# Side-chain changes in a minibinder against ribosomal protein bS20

The target is small ribosomal subunit protein bS20 from a Clostridiales bacterium.

Target sequence: MPNIVSAKKRVQVAKIKTLRNNMIRSSYKSAIRKFEEALLTKDLNLVETNFKNAISKIDKAKSKGVLKANTAARKKATLARKLNNNAK

Starting binder: MSPLTEVLDAVLAALRRDDDDAAIDILAGGLADLIATGGPSDDELREFFDAIAEENPDLGDIGRDVFFDD

Computed backbone of the complex, before any changes:
Amino acid sequence: MPNIVSAKKRVQVAKIKTLRNNMIRSSYKSAIRKFEEALLTKDLNLVETNFKNAISKIDKAKSKGVLKANTAARKKATLARKLNNNAK
Amino acid sequence: MSPLTEVLDAVLAALRRDDDDAAIDILAGGLADLIATGGPSDDELREFFDAIAEENPDLGDIGRDVFFDD
Repeated sequence: MPNIVSAKKRVQVAKIKTLRNNMIRSSYKSAIRKFEEALLTKDLNLVETNFKNAISKIDKAKSKGVLKANTAARKKATLARKLNNNAK
Repeated sequence: MSPLTEVLDAVLAALRRDDDDAAIDILAGGLADLIATGGPSDDELREFFDAIAEENPDLGDIGRDVFFDD
């Protein structure tokens, strides 16, 4: 019969992993949204600042195993295309 | 000062300098350590995430959802 105390600790450890992954996801998704909102403005400095921040958060999510390498590369490529289109 | 309050102070300091990456790492690591040594009460965890939500509502809400909703 499983130890009920050990099962409670395993549930809490799983909650910490879920918590961390969900917070990392929230962080890069928020940074992407802020970059996309900046694209709707004429503030080119804000656009570049938010682009760099979104790239940094995507790279952090990859480094933490929340995003696979090819998914992170595609997300960064999409942002780079949006930045280049705005510059025109 | 309780160990949870020490974790909270460090998390809030990171959030106040706009360093979400540090805040997330301190938060997850600190709670894991506390759970390993007996863990905070549910009331203490609620206050912990309420304080975080004051500085960053998205991160505070995630903590509340993971530990107290579903």

All structures and outcomes here come from computational predictions of the interface, and none has been measured.

## Helix 2 and the neighbouring contacts of helix 4

Carrying A28T/I35L, the modelled complex appears more stable than that of the starting design. On binder helix 2, Ala28 rests against target Arg20, and the larger Thr28 reaches target Leu19 as well. Leu35 meets target Gln12 and Ile16 as isoleucine does, while binder Ala32 takes over from Leu31 against Ile16. Neither change can be credited alone. Both are kept in the parent sequence, the design from which each mutant is made until a better one replaces it.

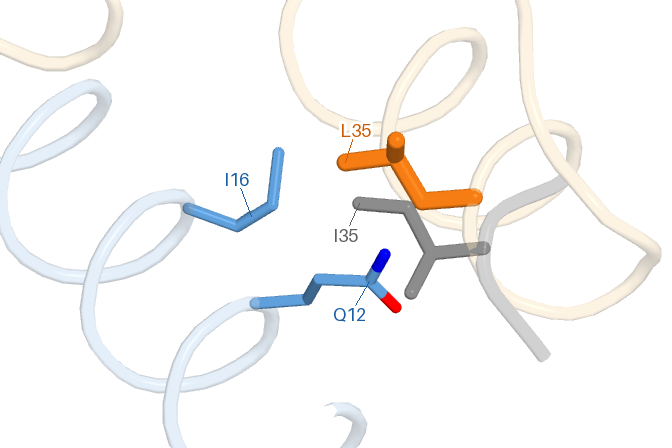
I35L beside target Gln12 and Ile16, with the old side chain in gray, the new one in orange and target residues in blue. Throughout, dashed lines are the polar contacts of just the one model drawn; the text follows the consensus of the predictions, so the two can differ.

According to the prediction, D21R/I24A makes the binder far worse at holding the target. In the parent sequence, Asp21 forms a salt bridge with target Lys57, and binder Ile24 lies against target Met23 and Ile24. The mutant cannot be placed reliably on the target, so its contacts are unknown. Charge repulsion and lost hydrophobic surface could both contribute.

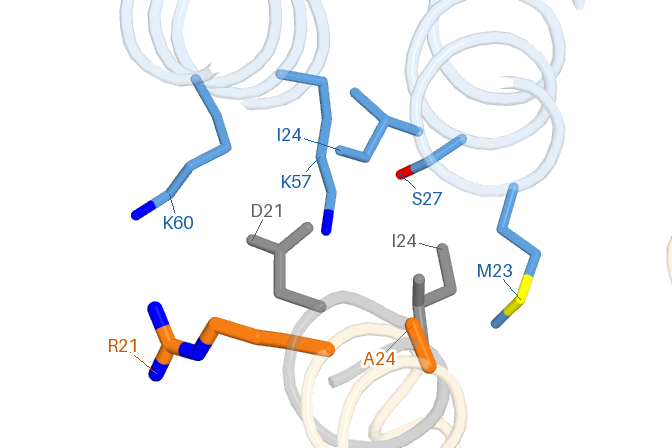
D21R/I24A with target Met23, Ile24, Lys57 and Lys60.

The way I read the prediction, D25L/F67Y makes little difference to binding. Leu25 gives up the salt bridge from Asp25 to target Lys64, while Tyr67 leans on target Lys15 as phenylalanine does. Binder Asp21 gains a salt bridge to target Lys60, and binder Leu31 meets target Ile16, perhaps offsetting any loss. The parent sequence stays.

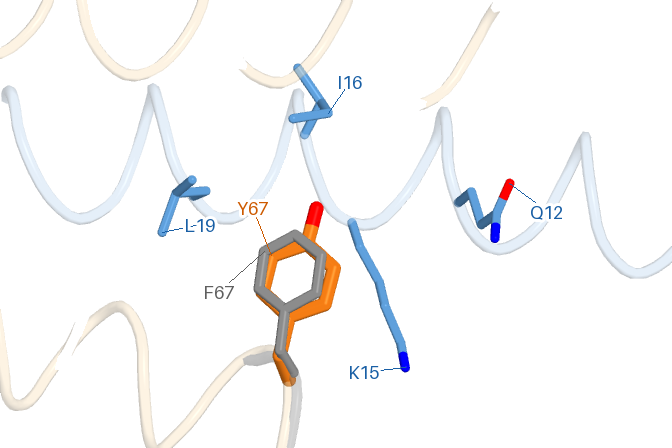
F67Y near target Lys15, Ile16 and Leu19.

The D21E/L35I mutant is expected to associate with the target less readily than the parent sequence. Glu21 keeps the negative charge but leaves target Lys57 and pairs with target Lys60. Ile35 retains the contacts with target Gln12 and Ile16. The length of the acidic side chain may therefore matter, although this pair does not isolate it.

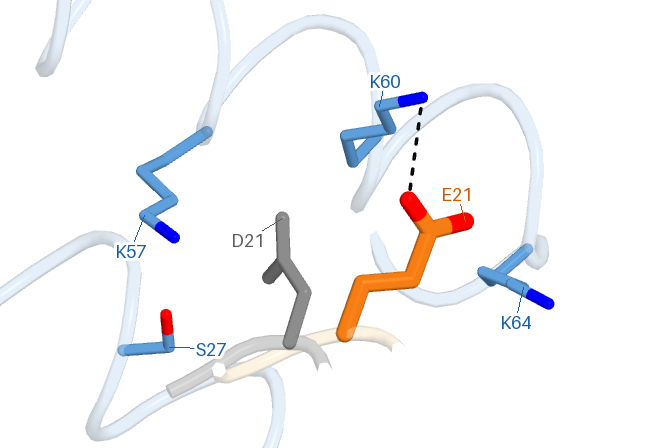
D21E among target Lys57, Lys60 and Lys64.

Basically, T28E/L31F pushes predicted binding downward. Glu28 forms salt bridges with target Arg20 and Lys64 but lacks threonine's contact with target Leu19. Phe31 presses on target Ile16 and Leu19, which leucine only grazes, and binder Ala32 loses Ile16. The larger side chains may disturb the seating of helix 2 by more than their new interactions repay.

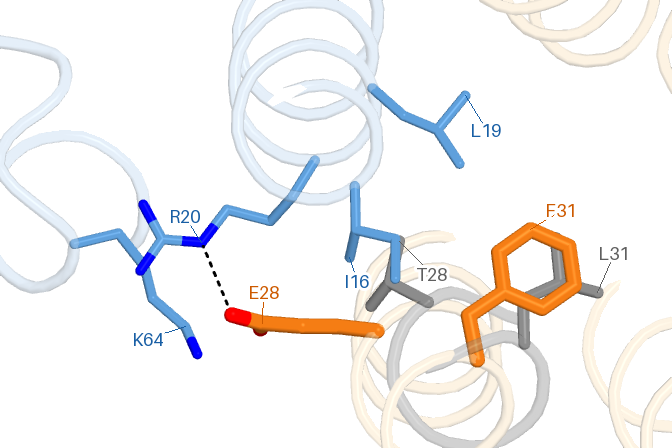
T28E/L31F with target Ile16, Leu19, Arg20 and Lys64.

For the D21N/L59G mutant, computed affinity falls relative to the parent sequence. Asn21 stays beside target Lys57 and Lys60 and makes a backbone hydrogen bond with the latter, but it has no charge for a salt bridge. Gly59 gives up most of leucine's contact with target Met23. Either loss could explain the result, despite a new hydrogen bond from binder Asp20 to target Ser27.

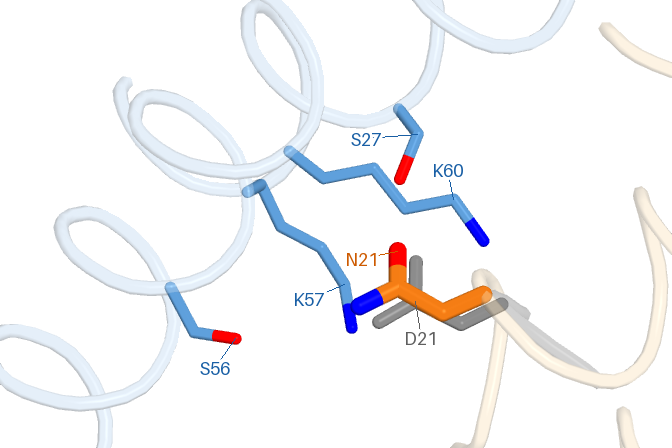
D21N near target Ser27, Lys57 and Lys60.

With G63E, the predicted complex looks far less stable than that of the parent sequence. Gly63, on binder helix 4, lies at the edge of contact with target Leu19 and Met23. Glutamate reaches both, and binder Phe67 also picks up Leu19. The likely cost is crowding a charged group against hydrophobic side chains that offer it no partner.

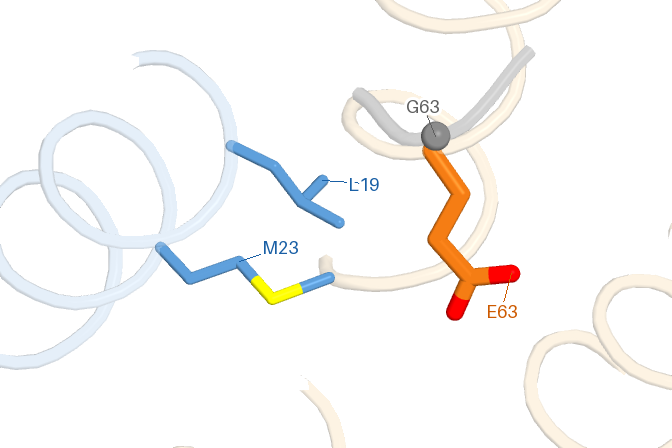
G63E facing target Leu19 and Met23.

## Outlying positions and the surface around target Leu19

The model has L31F/D58Y leaving the binder much less able to hold the target. Phe31 settles against target Ile16, but binder Thr28 loses target Leu19 and binder Leu35 loses target Gln12. On helix 4, Tyr58 trades the salt bridge between Asp58 and target Arg33 for glancing contact with target Ser26 and Arg33. Both changes may contribute.

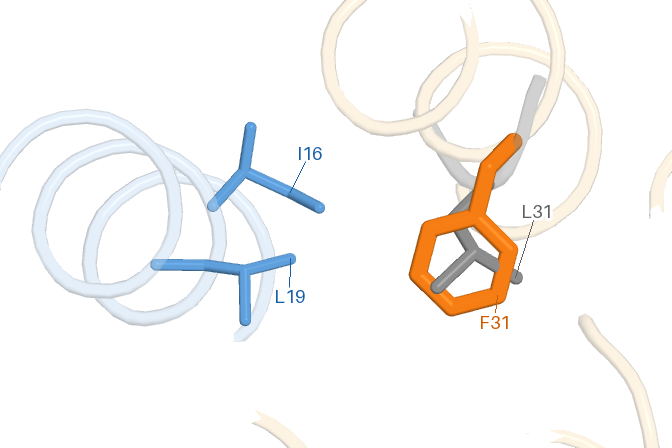
L31F beside target Ile16 and Leu19.

As I see it, T5E is a non-event for predicted binding. Position 5 sits on binder helix 1, where neither threonine nor glutamate makes lasting contact with the target. The target is rich in lysine and arginine, but an added negative charge away from the interface seems to accomplish little, and the change is not kept.

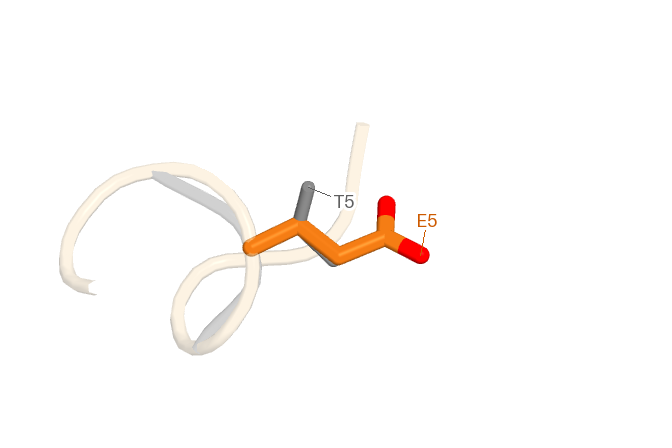
T5E, with no target residue close enough to be drawn.

Put simply, L27K sends predicted binding sharply downward. Leu27, on binder helix 2, nestles against target Leu19 and Met23. With lysine there, no dependable arrangement of the complex emerges. A reasonable inference is that this hydrophobic patch cannot repay the cost of stripping water from a charged amine.

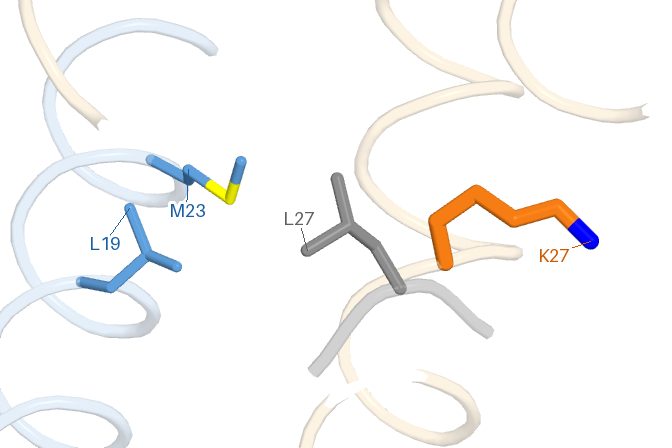
L27K with target Leu19 and Met23.

For the L31M mutant, modelled affinity stays about level, and the parent sequence is retained. Methionine makes fuller contact with target Ile16 than leucine does, while the salt bridge from binder Asp25 to target Lys64 disappears. A flexible hydrophobic side chain of similar size seems acceptable here without offering an advantage.

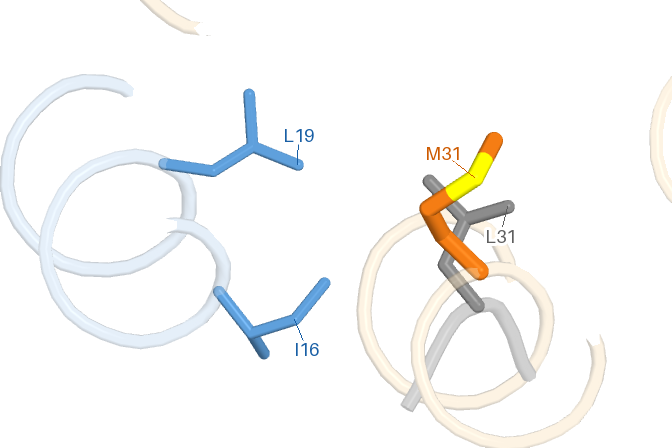
L31M near target Ile16 and Leu19.

Carrying T28Q/G63A, the computed complex appears far less stable than that of the parent sequence. Gln28 keeps target Arg20 but exchanges target Leu19 for Ile16, which binder Ala32 no longer reaches. Ala63, like glycine, only skims target Leu19 and Met23. These modest shifts do not explain so large a drop, and either change could be responsible.

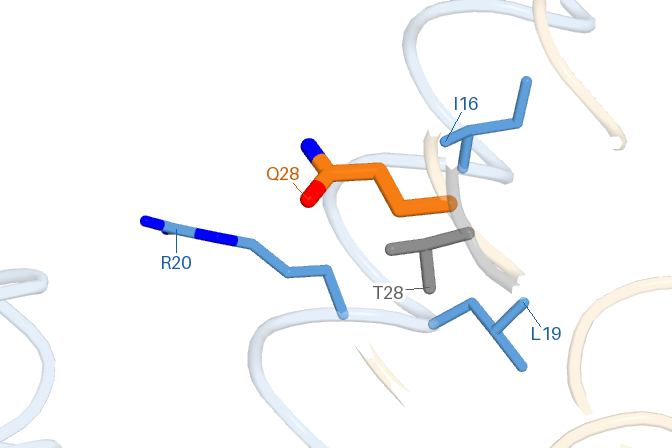
T28Q with target Ile16, Leu19 and Arg20.

## The hydrophobic stretch from target Ile16 to Ile24

According to the calculation, I24V weakens the binder's hold on the target. Binder Ile24 spans target Met23 and Ile24, whereas valine, one carbon smaller, reaches only Met23. The salt bridge from binder Asp25 to target Lys64 also goes, but since L31M loses it without a clear cost, the shorter hydrophobic reach is the likelier cause.

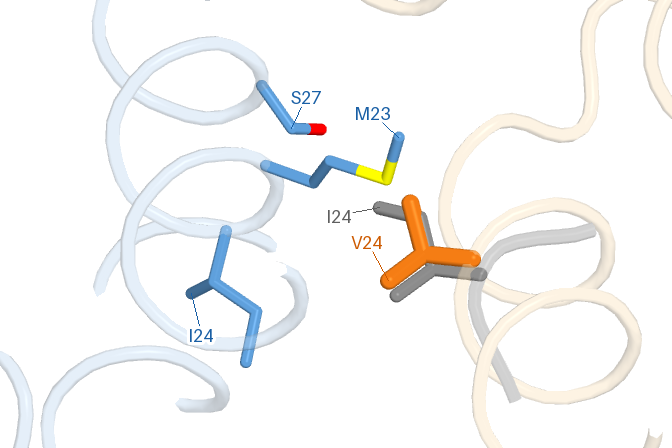
Binder change I24V beside target Met23, Ile24 and Ser27.

To my eye, L35I/I62M is neither a gain nor a loss for modelled binding. Met62 adds target Leu19 to isoleucine's contacts with target Asn22 and Met23, and Ile35 extends to target Lys9. Meanwhile, binder Thr28 shifts from target Leu19 to Ile16, and binder Ala32 loses Ile16. The rearrangements seem to cancel out, and neither change is kept.

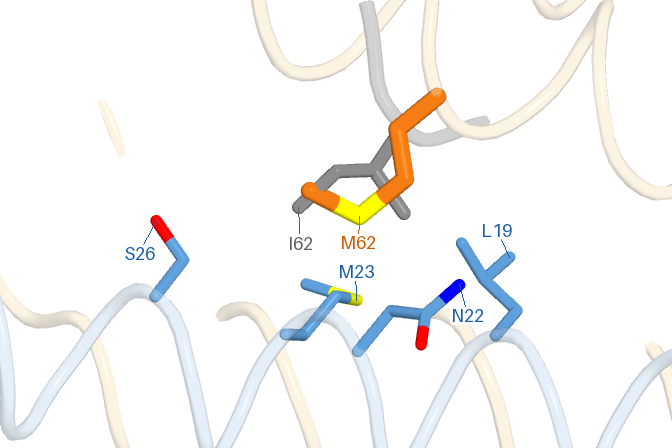
I62M with target Leu19, Asn22 and Met23.

The G38S/F49W mutant is predicted to associate less readily than the parent sequence. Position 38, in a binder loop, has no persistent target contact before or after. On helix 3, tryptophan bears on target Leu19 and Met23, which Phe49 only brushes. The added contact does not explain the decline, though the larger ring might crowd the binder's core, or the loop might need glycine's flexibility.

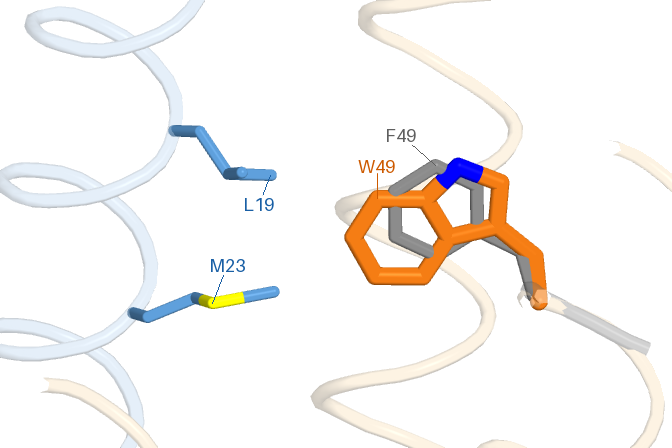
F49W facing target Leu19 and Met23.

In short, L59F moves predicted binding upward. On binder helix 4, phenylalanine lies against target Met23 as leucine does, and its broad ring may suit the sulfur-containing side chain better. Elsewhere, binder Asp20 now rests against target Ser27 and forms a hydrogen bond with it, while binder Asp25 lets go of target Lys64. L59F joins A28T/I35L in the parent sequence.

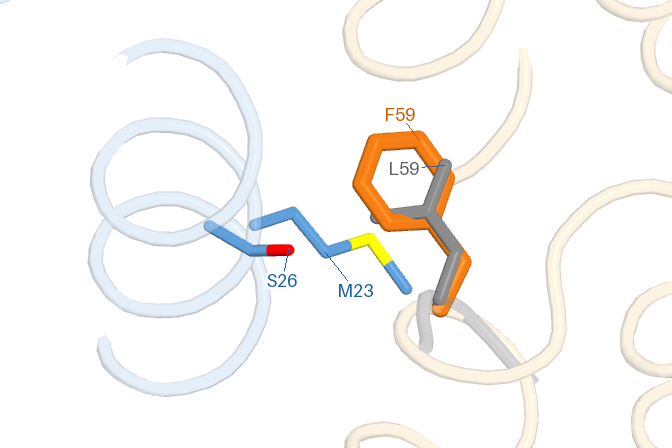
L59F beside target Met23 and Ser26.

For L31F on its own, expected affinity falls relative to the new parent sequence. The ring engages target Ile16 and Leu19 more fully than leucine, but binder Thr28 moves from Leu19 to Ile16, and binder Ala32 loses Ile16. Position 28 parts from target Leu19 in every mutant carrying Phe31, which suggests that the rigid ring fits at its neighbours' expense.

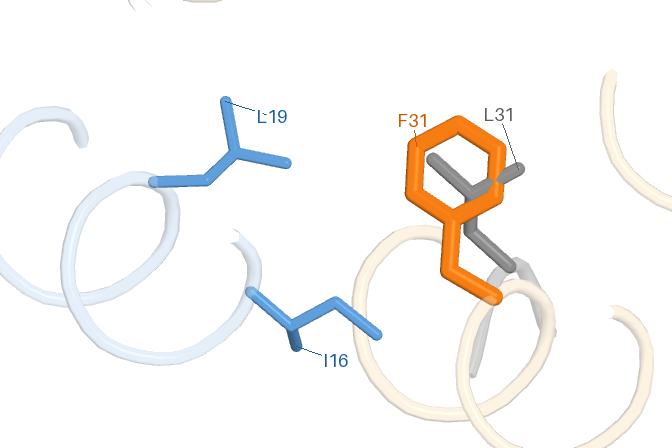
L31F with target Ile16 and Leu19.

With F49L/G63M, the modelled complex appears less stable than that of the parent sequence. Phe49 now contacts target Leu19 in the parent, and the smaller leucine loses that contact. Met63 reaches target Leu19 and Met23, which glycine hardly meets, while binder Asp20 sits less closely against target Ser27. The missing ring or crowding at position 63 could account for the result.

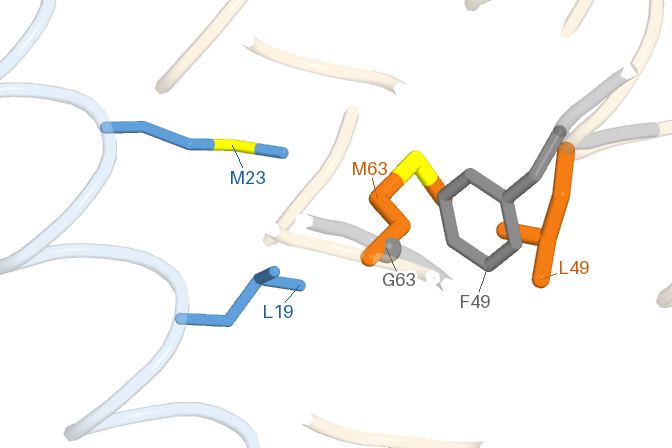
F49L/G63M near target Leu19 and Met23.

## What the target wants from a binder

The best design carries A28T/I35L/L59F. It is predicted to bind far better than the starting design, and its interface is modelled with confidence.

Final binder: MSPLTEVLDAVLAALRRDDDDAAIDILTGGLADLLATGGPSDDELREFFDAIAEENPDFGDIGRDVFFDD

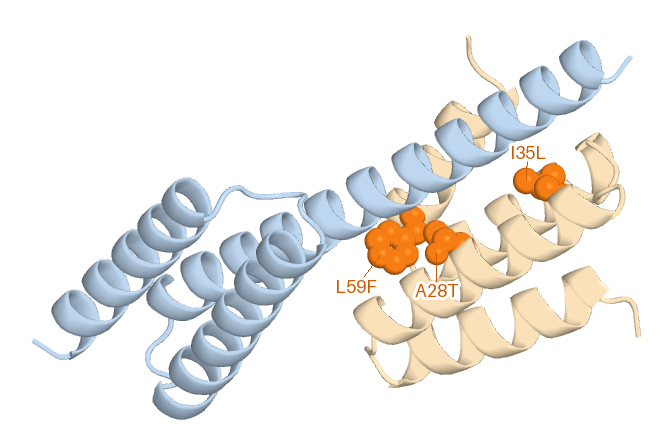
The whole final complex, with the target in pale blue, the binder in pale orange and the side chains that differ from the start as orange spheres.

The predictions favor hydrophobic cover for target Ile16, Leu19, Met23 and Ile24. On binder helix 2, that means the full reach of Ile24, a nonpolar Leu27, and Thr28 together with Leu35. Leucine or methionine suits position 31, beside the small Ala32. Binder Phe49, Ile62, Val66 and Phe67 complete the surface, with an aromatic Phe59 against target Met23.

At the polar edge, they favor keeping binder Asp21 near target Lys57, although it is only ever replaced alongside another change. Binder Asp20 supplies a hydrogen bond to target Ser27, while the salt bridge from binder Asp25 to target Lys64 appears dispensable.

The predictions disfavor lysine at binder position 27, a shorter side chain at 24, phenylalanine at 31 and glutamate at 63. Paired changes also suggest, less firmly, keeping Gly63 and Phe49 and avoiding long polar side chains at 28. Added contacts alone are a poor guide to predicted affinity on this surface, so check what each larger side chain costs its neighbours.